# Reshaping a minibinder against a SUKH-4 immunity protein

Target, a SUKH-4 immunity protein from Micromonosporaceae: MLADETQTWQLLRDCDDPDHLEFPADYRQDRANARFNQLAGGLDAAFGGRCLIDRGQDASFHGRIDIPIVASATGRQLTVVISNFGDLAVLAVDNPGVWDDAETAELLHPVDANRIHRALDELGYTLIREDPLWEPYDGTVMYLREHAAKWWERYFDYL

Starting minibinder, 78 residues: MSNVYKVEIVLKSGKKVTWRFESEEEAKELADLVFKVAEEVGDNNVKPEPILKGLEPPYEYIIKLEVSDEVFEALKRR

A model of the two together, with the target as the first chain:
């Protein structure tokens, strides 16, 4: 699913469980890993086998796939990041945090976008908008509020 | 599992942008570019903070760089 900004905010709020900082209540590590490995294998094959794949889960971050400059249609790195929560995925040009959503839309080649969107959708991931993730965290997890986190750290990174 | 090499660029807002590399040399090359860009825009306040995570392999090597918005915008144009 490709979420717009309103749908992105709904997902960020709905997935925000104050009792579970790193893993959702129904987390199944074997299933999450298997799905991520299928995604990584599919993207790696589609982009010529030179992707850098990070399976080193930490905090709410599940994994990351870097599509190198030599494989993308525009000569820019593409980065896919997966959360432990909500089937949430982000697609960024270069890296998350470099470009806003409007700039990303201009820099992302449609062929590359369609390949990545299809791979995510076939495996049940939801691609969300990135801009909301850089807003100050105002959710229900007090630890994150007290440390001035962004929504990014709620789902995709450590503090 | 192999060593992980990162450059983490941190903005004044607290926004953190992370590059991953297969080698320490590649990470150092990006850090050198950041210093070069900072010098070009007249901002000499960028200092590297190398961080090693792990007492044994695989290590995580991180070069943390706090930069101004001006340096970051200039870096994006490279």

The target site combined strand residues (L52, D54, R64, D66), a loop from N95 to W99, and a C-terminal stretch ending in Y158 and L159. The binder's second strand lay across it, with a backbone hydrogen bond from binder T18 to target R64, while its second helix met target V98 and W99.

All structures and binding changes here were predicted by a computational model, not measured. Each design was built on, and compared with, the best one so far, called the template. Replacements were always in the binder.

## 1. Positions 19 and 35

The first design changed W to Y at position 19 and F to L at position 35. W19, in the second strand, had rested against target N95 and V98; F35, in the first helix, had no consistent target contact. Computed binding went up, and this became the template.

Y19 kept only N95, and L35 stayed off the interface. The contacts did not explain the gain or single out either replacement.

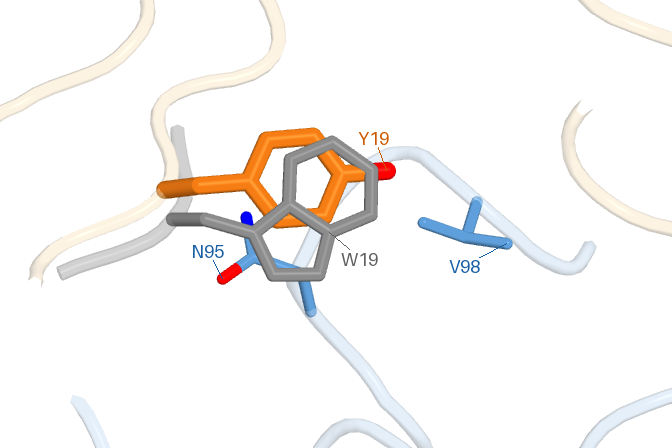
W to Y at position 19 near target N95 and V98, with the old side chain gray, the new one orange and target residues blue. Throughout, dashed lines are the polar contacts of just the one model drawn; the text goes by what most predictions agree on, which may be fewer bonds.

## 2. Positions 72 and 76

The second helix received F to V at position 72 and K to V at position 76. Both old residues had touched target V98, and K76 had also hydrogen-bonded to its backbone and reached target W99 and E103. Predicted affinity was far lower.

The model could not place this binder reliably. Valine is short, cannot hydrogen-bond through its side chain and suits helices poorly, any of which may have mattered.

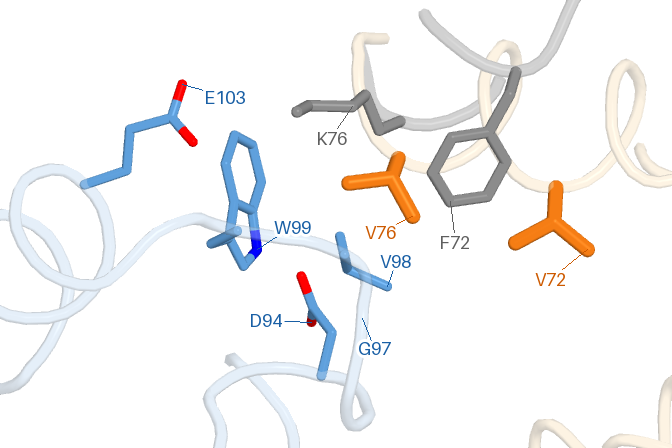
F to V at position 72 and K to V at position 76, near target V98, W99 and E103.

## 3. Positions 17 and 21

This design changed V to L at position 17 and F to L at position 21, both in the second strand. V17 had lain against target G97, and F21 had grazed target L52. It was a much poorer predicted binder.

The binder shifted: L17 met target N95 and V98, L21 brushed target I69, and hydrogen bonds to target K150 and Y158 vanished. Perhaps leucine was too long for the close approach to G97.

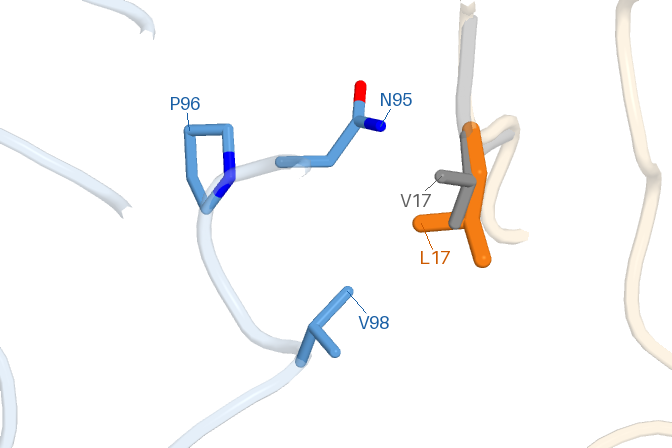
V to L at position 17 near target N95, P96 and V98, with the old binder laid onto the new pose.

## 4. Positions 13 and 14

At the entry to the second strand came S to V at position 13 and G to P at position 14. S13 had made a backbone hydrogen bond to target K150, which G14 only skimmed. Computed binding fell sharply.

No dependable complex emerged. Glycine allows backbone angles that proline forbids, so the turn may have been distorted, possibly with help from valine.

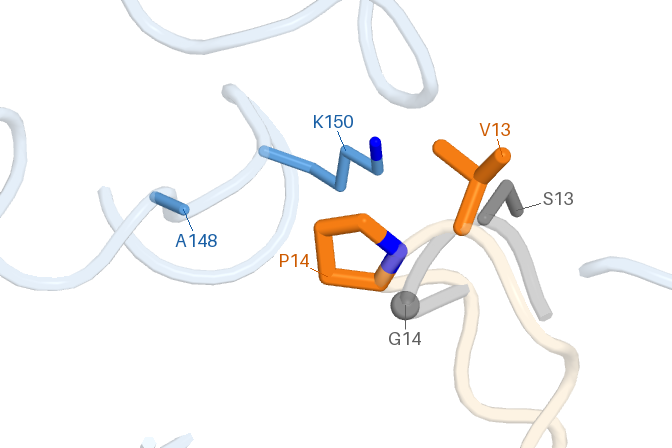
S to V at position 13 and G to P at position 14, laid onto the earlier pose near target A148 and K150.

## 5. Positions 8 and 72

Next were E to M at position 8, in the first strand, and F to L at position 72. E8 had hydrogen-bonded to target Y158, and F72 had touched target V98. The pair was computed to be favorable and was carried forward.

M8 settled against target L159, and L72 kept V98. Binder K6 and K16 gained salt bridges to target D54 and E153, respectively, while binder R20 lost its bridge to D54. Methionine plausibly suited the nonpolar side chains at the target's end, though its effect was not isolated.

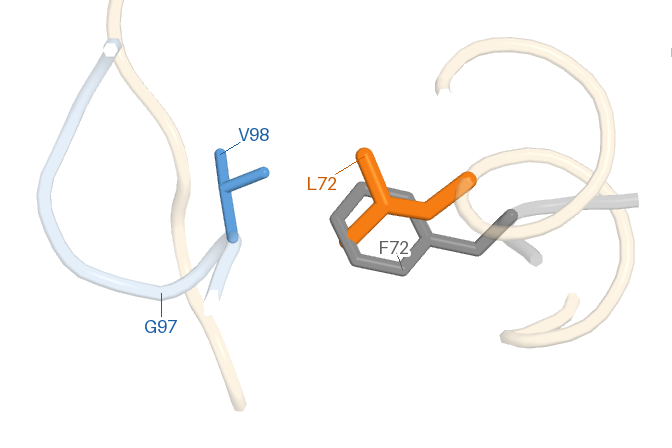
F to L at position 72, beside target G97 and V98.

## 6. Positions 20 and 21

The replacements were R to L at position 20 and F to K at position 21. R20 had touched target D54 and hydrogen-bonded to the backbone of target I53; F21 had no lasting contact. Predicted affinity was higher, and both entered the template.

L20 lay against target L52, D54 and D66, while K21 just reached L52. With arginine's salt bridge already gone, nonpolar contact with L52 may have been a better use of position 20.

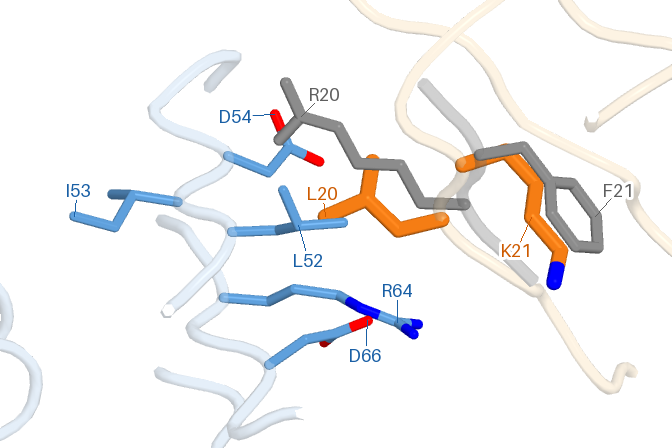
R to L at position 20 and F to K at position 21, near target L52, D54 and D66.

## 7. Positions 16 and 19

This design paired K to T at position 16 with Y to E at position 19. K16 had formed a salt bridge with target E153, and Y19 had leaned on target N95. Computed binding was about level, so the template stayed.

T16 made only glancing contacts, while E19 hydrogen-bonded to N95. Either the salt bridge mattered little or new contacts offset its loss.

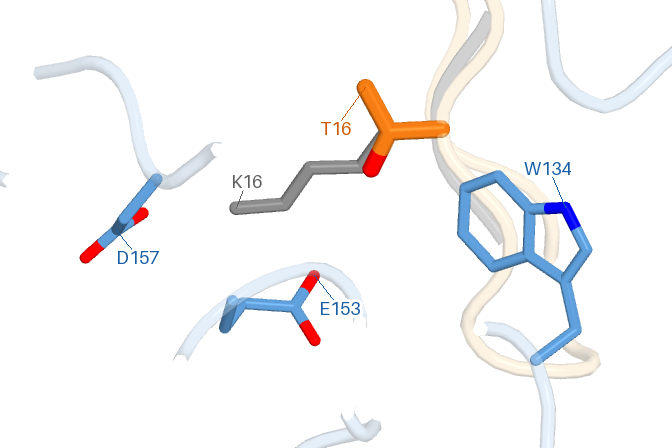
K to T at position 16, near target W134, E153 and D157.

## 8. Positions 8 and 16

Here M to G at position 8 accompanied K to Y at position 16. M8 had touched target Y158 and L159, and K16 had paired with target E153. Predicted affinity hardly moved, and neither was kept.

G8 scarcely reached L159, but Y16 spread over target W134, W152, E153, Y158 and L159 and hydrogen-bonded to the D157 backbone. The ring may have covered what methionine vacated.

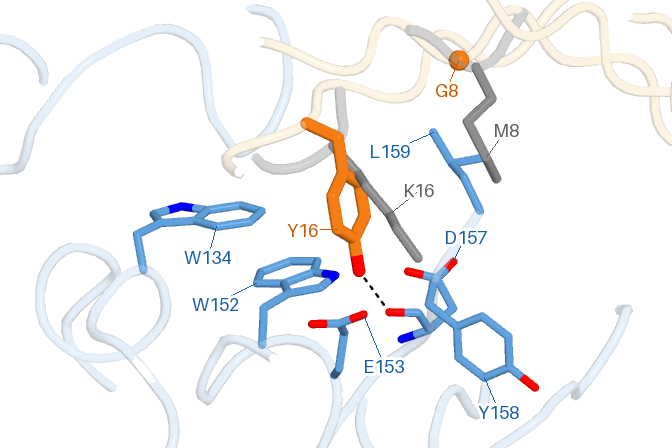
M to G at position 8 and K to Y at position 16, near target W134, E153, Y158 and L159.

## 9. Positions 15 and 18

The second strand took K to V at position 15 and T to Q at position 18. K15 had contacted target W134 and hydrogen-bonded to the backbone of target G97; T18 had held target R64. By the model, this design was far less likely to bind.

V15 kept W134 but left G97, while Q18 kept R64 and added target N95 and Y158. Binder S13, K16 and V17 all lost interactions, suggesting a less well seated strand.

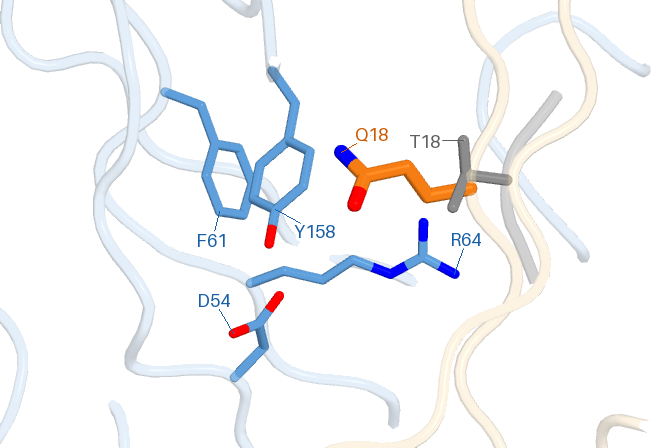
T to Q at position 18, near target D54, F61, R64 and Y158.

## 10. Positions 6 and 20

This design changed K to I at position 6, in the first strand, and L to Q at position 20. K6 had a salt bridge to target D54 and a hydrogen bond to target Y158; L20 had covered target L52, D54 and D66. Computed binding dropped steeply.

The binder docked differently, with I6 on target L52 and Q20 among target I67, P68, I69 and Q77. Losing lysine's polar contacts may have released the original pose.

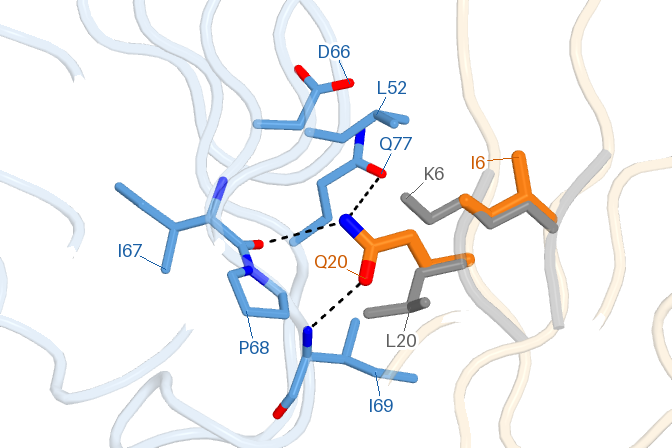
K to I at position 6 and L to Q at position 20 near target L52, I69 and Q77, with the old binder laid onto the new pose.

## 11. Positions 15 and 60

K to M at position 15 was combined with E to R at position 60, in the fourth strand. K15 had engaged target G97 and W134; E60 had hydrogen-bonded to target Y158 while sitting near the similarly charged target D54. Predicted affinity was much lower.

M15 kept its packing without the hydrogen bond, and R60 bonded to the backbone of target G56 instead of Y158. The lost bonds may have contributed, but the contacts did not explain so large a fall.

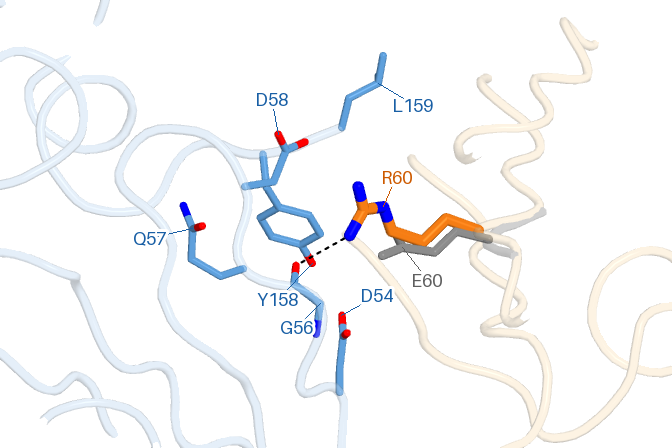
E to R at position 60, near target D54, G56, D58 and Y158.

## 12. Positions 22 and 60

The replacements were E to Y at position 22, in a loop, and E to I at position 60. E22 had touched target L52, and E60 had bonded to target Y158. The result was a poorer predicted binder.

Y22 kept L52 and hydrogen-bonded to the backbone of target R50, while I60 only grazed target G56. Glutamate's bond to Y158 may have been worth its repulsion from target D54.

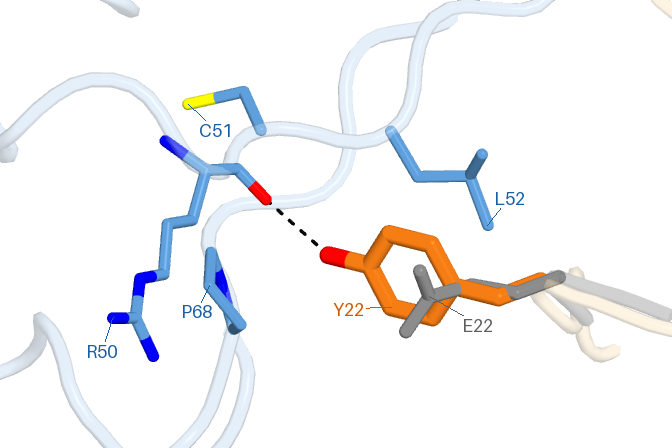
E to Y at position 22, near target R50, L52 and P68.

## 13. Positions 16 and 20

Next came K to M at position 16 and L to V at position 20. K16 had paired with target E153, and L20 had rested on target L52, D54 and D66. Computed binding was essentially unchanged, and the template was retained.

M16 touched E153 without a salt bridge, and V20 met target L52 and R64. The charge at position 16 again looked dispensable, and valine apparently covered L52 adequately.

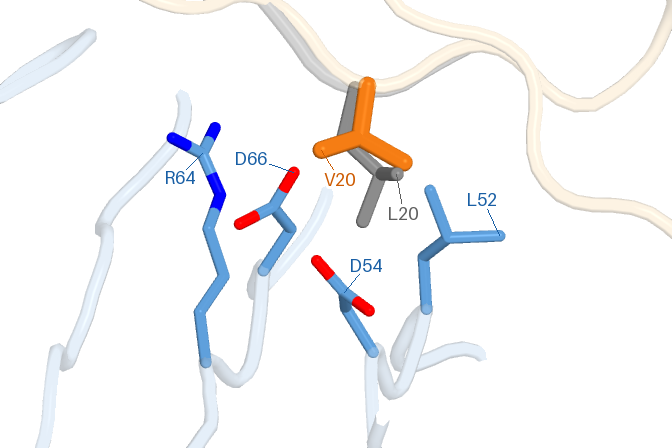
L to V at position 20, near target L52, D54, R64 and D66.

## 14. Positions 19 and 20

This design joined Y to F at position 19 with L to Q at position 20. Y19 had contacted target N95, and L20 the patch around target L52. By the model, it was about as likely to bind, and it was not adopted.

F19 touched target N95 and V98; Q20 stayed on L52, hydrogen-bonding to its backbone and to target D66. Glutamine could therefore fit, which cast suspicion on the position 6 replacement in design 10.

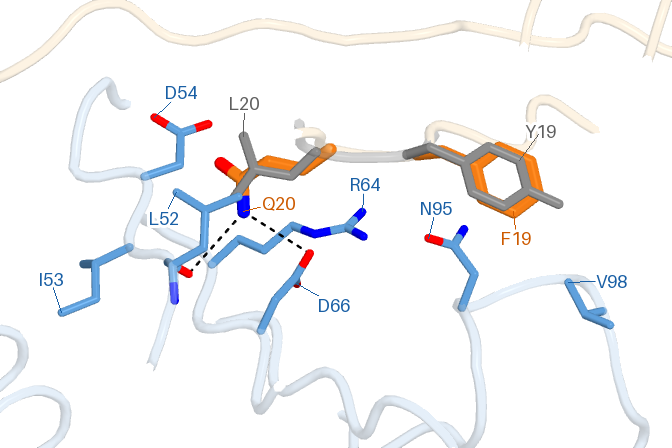
Y to F at position 19 and L to Q at position 20, near target L52, D66, N95 and V98.

## 15. Positions 6 and 60

Here K to L at position 6 accompanied E to F at position 60. Both old residues had hydrogen-bonded to target Y158, and K6 had also paired with target D54. The combination was computed to be unfavorable.

L6 and F60 both lay against Y158, and F60 reached target G56. Nonpolar contact apparently could not make up for the lost polar bonds.

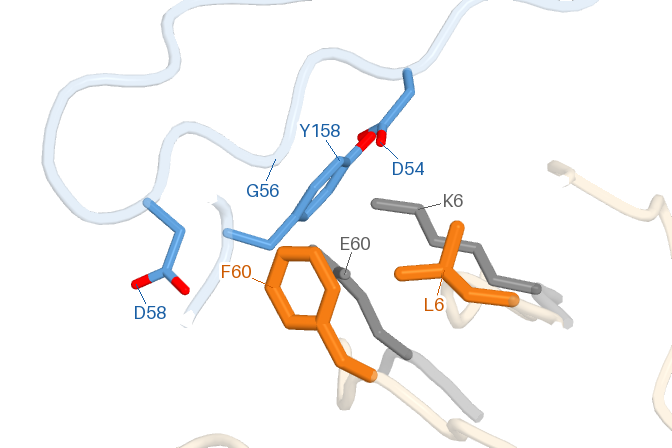
K to L at position 6 and E to F at position 60, near target D54, G56 and Y158.

## 16. Positions 20 and 76

The replacements were L to F at position 20 and K to L at position 76. L20 had sat on target L52, D54 and D66; K76 had touched target W99 and hydrogen-bonded to the backbone of target V98. Computed binding went far down.

The binder's placement became uncertain, as in design 2. Both designs removed K76, suggesting that it helped secure the target loop, although neither tested it alone.

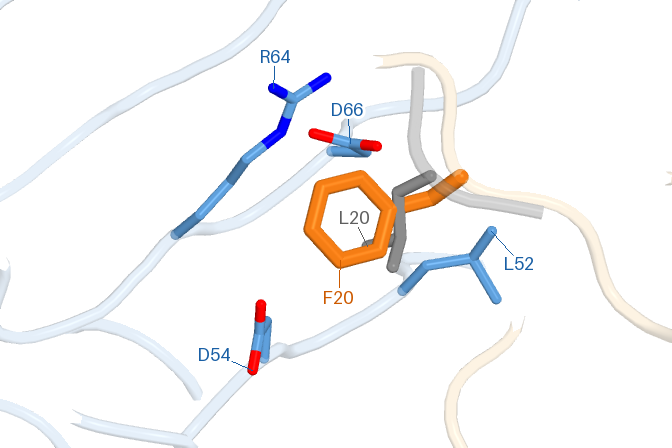
L to F at position 20, near target L52, D54, R64 and D66.

## 17. Positions 6 and 20

This design combined K to R at position 6 with L to F at position 20. K6 had held target D54 and Y158, and L20 had met target L52, D54 and D66. Predicted affinity was lower.

R6 kept the salt bridge but hydrogen-bonded to the backbone of target G56 instead of Y158. F20 touched target L52, I53, D54 and R64. The larger side chains may have crowded the area around D54.

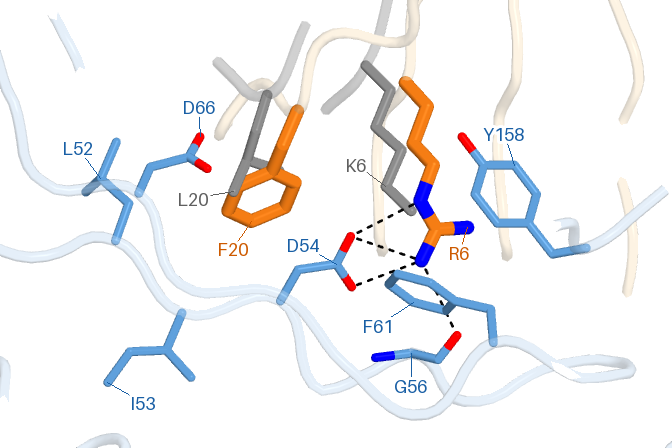
K to R at position 6 and L to F at position 20, near target L52, D54, G56 and Y158.

## What the predictions favored

Design 6 was the best overall, a far better predicted binder than the start. It carried the replacements from designs 1, 5 and 6, giving M8, Y19, L20, K21, L35 and L72.

Final sequence: MSNVYKVMIVLKSGKKVTYLKESEEEAKELADLVLKVAEEVGDNNVKPEPILKGLEPPYEYIIKLEVSDEVLEALKRR

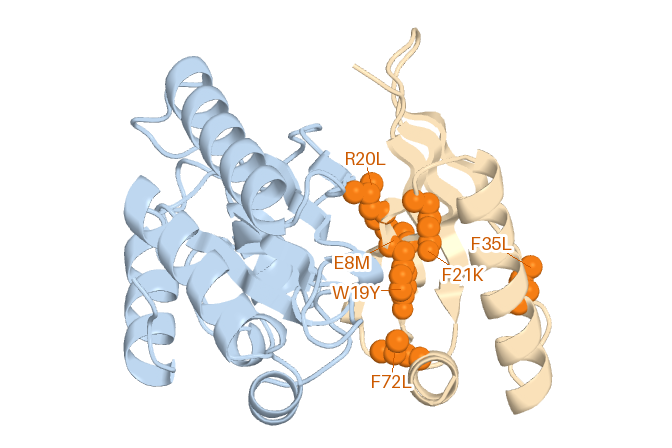
The final complex, with the target pale blue, the binder pale orange and side chains that differ from the start as orange spheres.

The predictions favored an undisturbed second strand and entry turn, with binder S13 and T18 making backbone hydrogen bonds to target K150 and R64, and binder K15 and V17 against target G97. They also favored polar anchors: binder K6 at target D54 and Y158, binder E60 at Y158, and binder K76 at target V98 and W99.

Medium-sized nonpolar side chains suited binder positions 8, 20 and 72, facing target L159, L52 and V98, respectively. Positions 16 and 19 accepted varied chemistry, and position 20 also tolerated valine or, in one pairing, glutamine.

The model argued against replacing binder K6, K15, E60 or K76, putting proline in the turn, lengthening the side chains at 17 or 18, or placing phenylalanine at 20. Because replacements always came in pairs, each single-position preference remained an inference.